Minibinder mutants against a Burkholderiaceae DUF6471 domain-containing protein

Target sequence: MSEVDSVWQSLASRVIRVALARKDKTYAELIEELAESGSPESVRALTNRISRGTMRLSLLLQVISVTGATAPALWQAAIHASGDWDDRASAVVAAELARQPWVTPAELTRRLGQMGTDISQRTLTGHLTSGSVALSLFLQCIAALGSSSLEHYLDFADLHAAANFDREPLEGNESA

Starting binder: SSAKITIYLKDDKLVVELRSGDNRKSVRFPADSTVEAEIRAPEGGEIAFAVIKVDGVETYAIVPLEEEQ

Folding the sequences together gives this model.
């Protein structure tokens, strides 16, 4: 796991933990609510995934839905649509991309590369259109797009710092 | 660079399907929903969107845009 991946996975973990904390939910309560909604998981598996920040965007959407957490306004229709959670995740991605039609997958791929993430345009497009996308990769896209949708979960400064993690210390030290 | 939307009823649901070649995405709504849908395919993009309005609220579907060959 690269240091860049670790930073974004840590932020992904934080987003889930903030969503739960805002609704005073424990992992055990989340497990119960997920099971009642048809998505049972073991406590150990879920806790490990959240701690490592390795979950998919779809888990965040499920958490918002089952706990009654406040969803970003832009995502509301997608979360409440019918369909599996990957389809709803792809609708969230589509909503974010529709807000910035000049940012093509090629341009988004270039921006992710500047942030230290080596992903092909083909692979990125596949993740975004299918909705089978890691929450950590989605957060990188949010930062690259400059989206404010997650303002209730993360400070924009934290996203900005993560986006510059790999690039800045040596260049900043070279100032005249 | 073509995409189309098909709207139809199946299994008591109103289905909005976005398609570009073999790439398909469907969104389902209650059969009595009022739905408006339009395609957006940004210039030079490799994706197409269906912008779907259901009872005044927007949602989206997205597929990879397949070349016309």
């Amino acid at each position: 796991m690269s240091e860049v991946d670790s930073v974004w996975q840590s932020l992904a973990s934080r987003v889930i933990r903030v969503a739960l904390a805002r609704k005073d939910k424990t992992y055990a309560e989340l497990i119960e609510e997920l099971a009642e909604s048809g998505s049972p998981e073991s406590v150990r598996a879920l806790t490990n995934r959240i701690s490592r920040g390795t979950m998919r965007l779809s888990l965040l959407l499920q958490v918002i839905s089952v706990t009654g957490a406040t969803a970003p306004a832009l995502w509301q229709a997608a979360i409440h649509a019918s369909g599996d959670w990957d389809d709803r995740a792809s609708a969230v991605v589509a909503a974010e991309l529709a807000r910035q039609p000049w940012v093509t997958p090629a341009e988004l791929t270039r921006r992710l590369g500047q942030m230290g993430t080596d992903i092909s345009q083909r692979t990125l497009t596949g993740h975004l259109t299918s909705g089978s996308v890691a929450l950590s990769l989605f957060l990188q896209c949010i930062a690259a797009l400059g989206s404010s949708s997650l303002e209730h979960y993360l400070d924009f400064a934290d996203l900005h710092a993560a986006a510059n993690f790999d690039r800045e210390p040596l260049e900043g030290n070279e100032s005249a | 660079s073509s995409a189309k939307i098909t709207i139809y009823l199946k299994d008591d649901k109103l289905v909005v399907e976005l398609r570009s070649g073999d790439n398909r995405k469907s969104v389902r709504f209650p059969a009595d929903s009022t739905v408006e849908a339009e395609i957006r395919a940004p210039e030079g993009g490799e994706i197409a969107f269906a912008v779907i309005k259901v009872d005044g609220v927007e949602t989206y579907a997205i597929v990879p845009l397949e070349e016309e060959q």

The site is mostly helical, with a patch of small and nonpolar target residues (A94, A95, L97, A98, P105) and polar ones including D87, S90, Q121, T125 and T129. The binder has 69 residues, so any higher number belongs to the target. It meets the site mainly through strand 5 (I47, F49) and strand 6 (T59, Y60, I62, P64), along with K25 and R28 on strand 3 and E46 in a loop.

All structures and effects here come from structure prediction, and binding has not been measured. Each mutant is compared with the parent, the best design up to that point.

With K25->Q, predicted binding is much weaker. In the parent, K25 forms a salt bridge with target D87 and a hydrogen bond to the backbone of T129. The mutant cannot be placed reliably on the target. Glutamine can donate hydrogen bonds but is shorter and uncharged, which suggests that lysine's reach or charge matters.

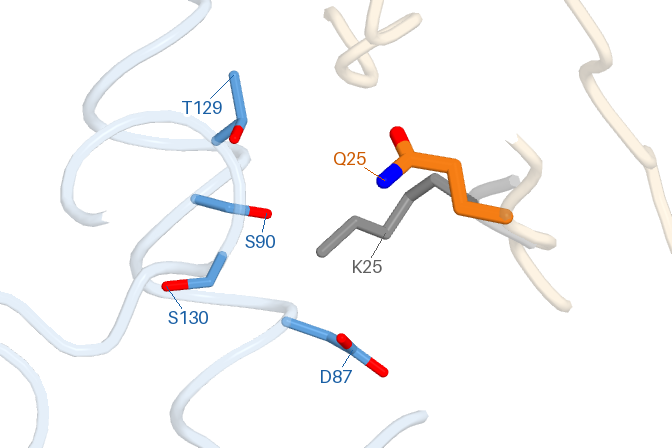
K25->Q laid onto the parent's pose, with the old side chain gray, the new one orange, and target D87, S90, T129 and S130 blue. These views use one predicted model apiece and draw its polar contacts as dashes; the text counts only contacts that most of the models share.

P30->S and Y60->A together make the modelled interface deteriorate sharply, leaving no dependable binding pose. P30 is a loop residue without lasting target contact, whereas Y60 covers target A94, A95 and A98. Removing that ring is the likelier cause, though the mutations are not tested separately.

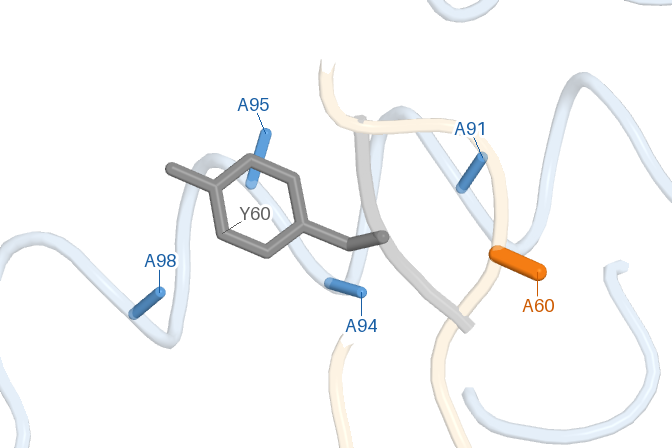
Y60->A laid onto the parent's pose, near target A91, A94, A95 and A98.

F49->L raises predicted affinity. On strand 5, the phenylalanine lies against target A94 and L97, while the leucine meets A94 and A98 and may fit this patch more easily. Binder E46 also settles against Q121. The gain comes even though K25 loses its salt bridge and T59 loses contact with A77. This mutant becomes the parent.

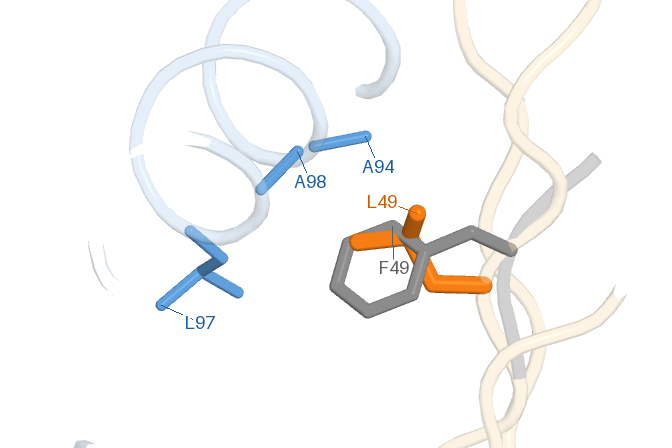
F49->L beside target A94, L97 and A98.

For E46->D, predicted affinity falls steeply. The loop glutamate rests against target Q121 and hydrogen bonds to it, but with aspartate the model finds no convincing arrangement. The charge is unchanged, so the shorter side chain may be unable to reach its partner in this parent.

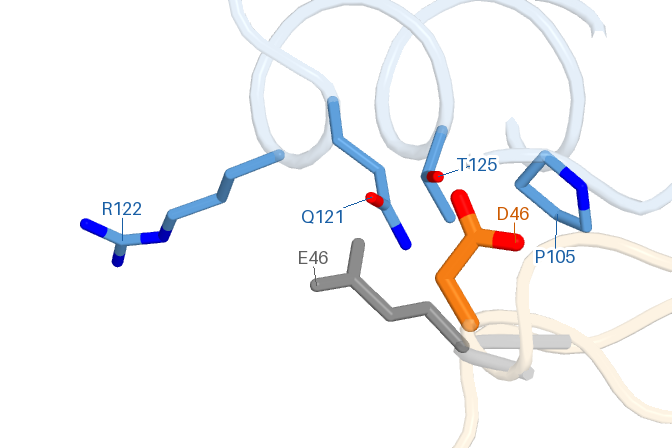
E46->D laid onto the parent's pose, with target P105, Q121, R122 and T125.

I47->Y improves the modelled interface. The isoleucine on strand 5 touches only target P105, while the tyrosine keeps that contact and extends to L97, T125 and T129. A large ring with a polar tip plausibly suits this stretch, where nonpolar residues meet threonines. Y47 is carried forward.

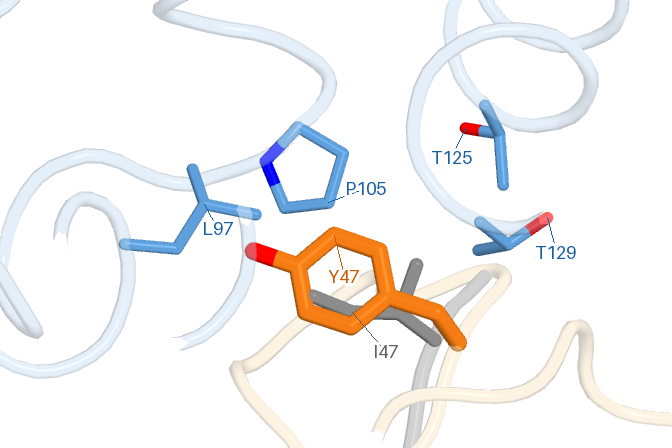
I47->Y among target L97, P105, T125 and T129.

E58->A leaves predicted binding about the same. Either side chain at this strand 6 position only grazes target A77, so the glutamate appears to add little. The parent keeps E58.

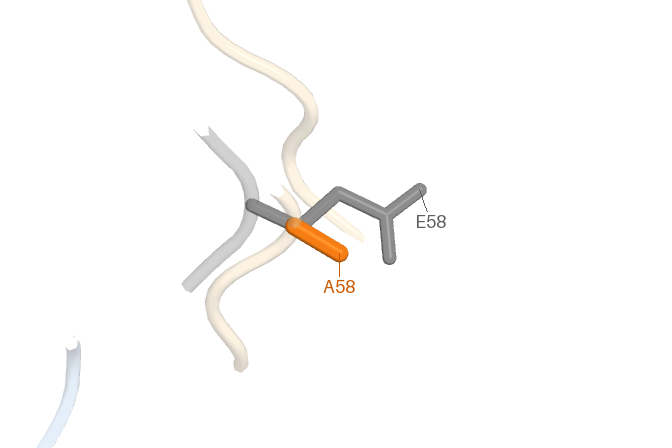
E58->A, with no target residue close enough to draw.

E46->D, now made in the parent carrying Y47, gives stronger predicted binding. Here the glutamate lies against target Q121 and T125, and its hydrogen bond goes to T125. Aspartate keeps both the bond and the packing with T125 while giving up Q121. The two parents differ only at position 47, so the tyrosine seems to shift the loop toward a partner that a shorter acid can reach. D46 joins the parent.

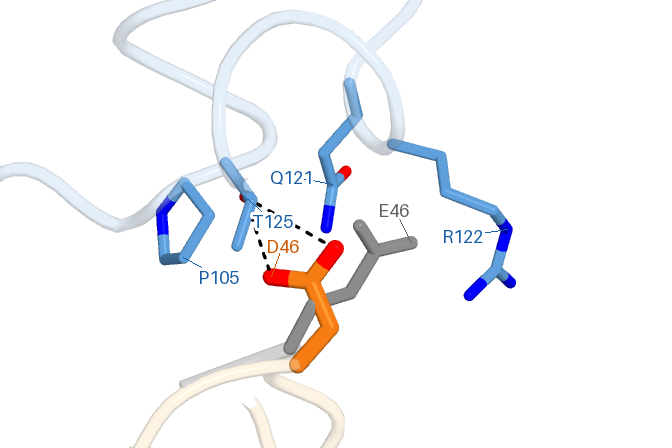
E46->D near target P105, Q121, R122 and T125.

K25->L weakens predicted binding greatly. In this parent the lysine hydrogen bonds to target S90 and the T129 backbone. Leucine can make neither bond and simply rests against the acidic D87. Together with the glutamine result, this points to a need for a long side chain with a charged, hydrogen-donating tip.

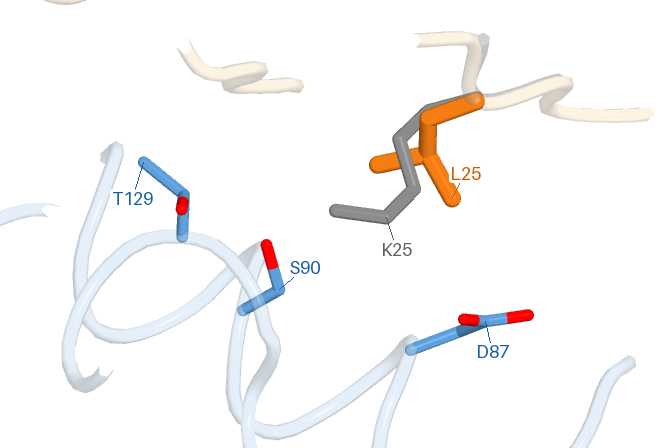
K25->L with target D87, S90 and T129.

After A50->G, predicted affinity is essentially unchanged. Neither residue at this strand 5 position keeps contact with the target. Binder K25 loses its hydrogen bond to S90, which suggests that this bond is dispensable. A50 stays.

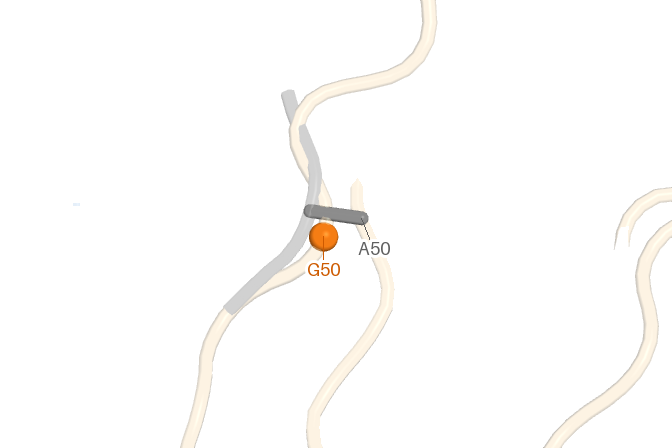
A50->G, with no target residue in drawing range.

A61->L makes no real difference to the modelled interface. Although it sits between Y60 and I62 on strand 6, this position only brushes target A94 with either residue. Side chains alternate along a strand, so the added bulk probably points away from the site. The mutation is not kept.

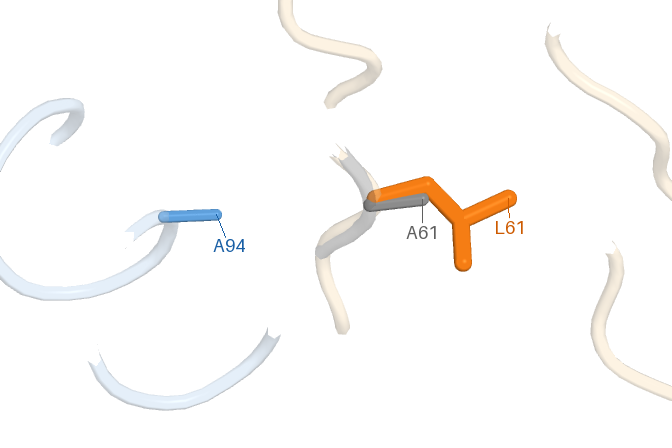
A61->L near target A94.

When L49->A is combined with I62->L, predicted affinity drops sharply. L49 lies against target A94 and A98, but alanine holds no steady contact. At position 62, leucine keeps isoleucine's contacts with A94 and T129 and loses S90. Both changes thin the packing around A94, and their shares cannot be separated. K25 regains its D87 salt bridge and Y47 picks up contact with T129, without making up the loss.

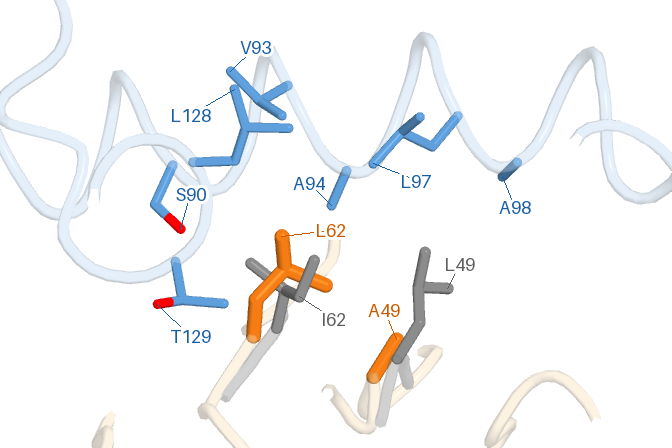
L49->A and I62->L facing target residues that include S90, A94, A98 and T129.

With A41->Q and P64->A, the modelled interface improves. Loop position 41 has no lasting target contact before or after, and alanine at 64 on strand 6 sits against target T129 as proline did. The contacts do not explain the gain, and neither mutation can be credited alone. Both pass into the parent.

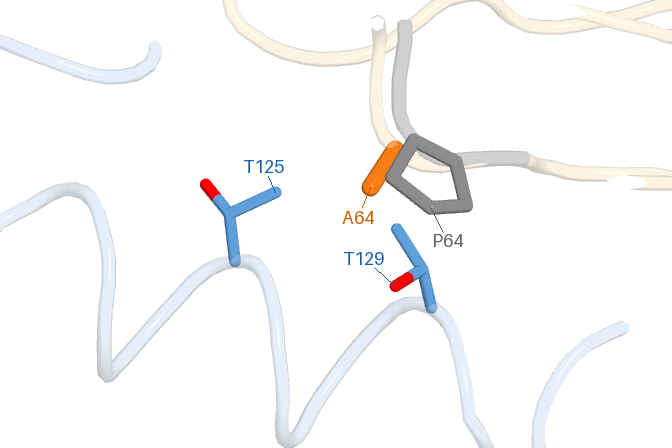
P64->A beside target T125 and T129.

I62->K makes predicted binding far weaker. The isoleucine nestles against target S90, A94 and T129, whereas the lysine mutant has no trustworthy pose. Burying a charge where there is no acidic contact to balance it is a likely reason.

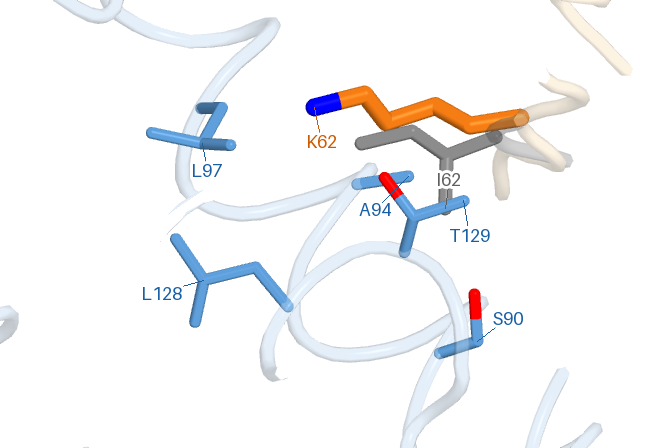
I62->K laid onto the parent's pose, among target S90, A94, L97, L128 and T129.

A64->L causes a large fall in predicted affinity. Alanine fits against target T129, yet the larger leucine hardly reaches it, and the backbone hydrogen bond from binder G44 to Q121 disappears. Since proline and alanine both make the contact, leucine may be too bulky and push the binder out of position. A64 stays.

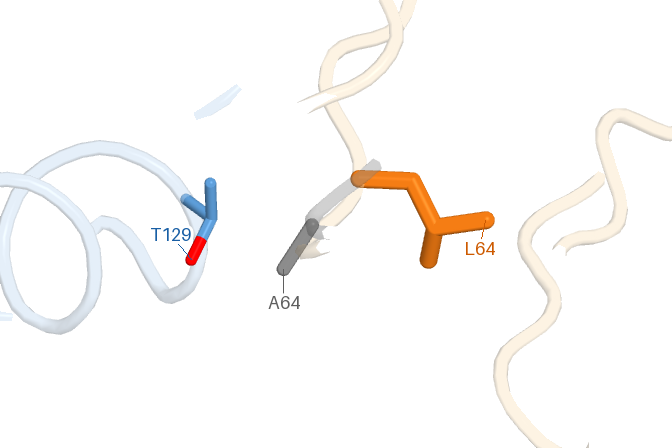
A64->L at target T129, with the parent laid onto the mutant's pose.

With V63->T, the modelled interface deteriorates badly. The strand 6 valine only skims target T129, while threonine presses against A94 and T129, and Y47 also reaches T129. However, Y60 leaves A94, A95 and A98 for A77 and A78. The strand appears to shift, and the new contacts probably cannot replace the tyrosine's original seat. The parent keeps V63.

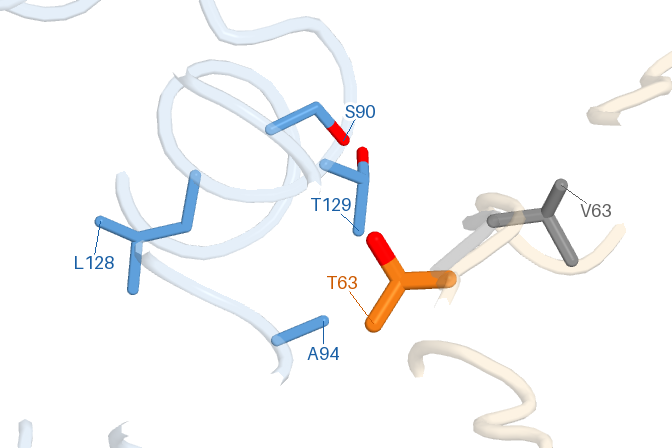
V63->T with target S90, A94, L128 and T129.

The best design carries A41->Q, E46->D, I47->Y, F49->L and P64->A. Its predicted binding is far stronger than that of the starting binder, and its interface is modelled with confidence. In it, L49 touches target L97 as well as A94 and A98, binder P42 rests on P105, and the G44 backbone hydrogen bonds to Q121.

Final binder: SSAKITIYLKDDKLVVELRSGDNRKSVRFPADSTVEAEIRQPEGGDYALAVIKVDGVETYAIVALEEEQ

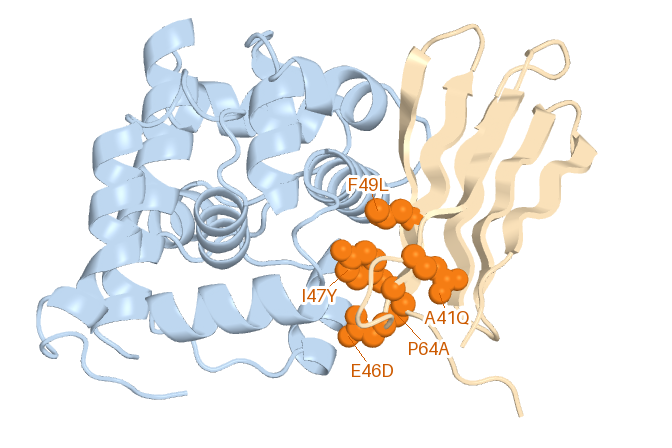
The final complex, with the target pale blue, the binder pale orange, and side chains that differ from the start as orange spheres.

For this target, the predictions favor a nonpolar binder face centered on target A94: leucine at 49, tyrosine at 60 over A94, A95 and A98, and isoleucine at 62 against S90, A94 and T129. They also favor tyrosine at 47 spanning L97, P105 and T125, and a small residue at 64 beside T129. The preferred polar anchors are lysine at 25, bonded to the T129 backbone, and an acid at 46, where aspartate bonded to T125 wins only once Y47 is present. Positions 50, 58 and 61 tolerate the changes tried.

The predictions disfavor glutamine or leucine at 25, lysine at 62, a bulky residue at 64, and threonine in place of V63. Cutting 49 or 60 down to alanine also looks costly, though each is seen only alongside another mutation.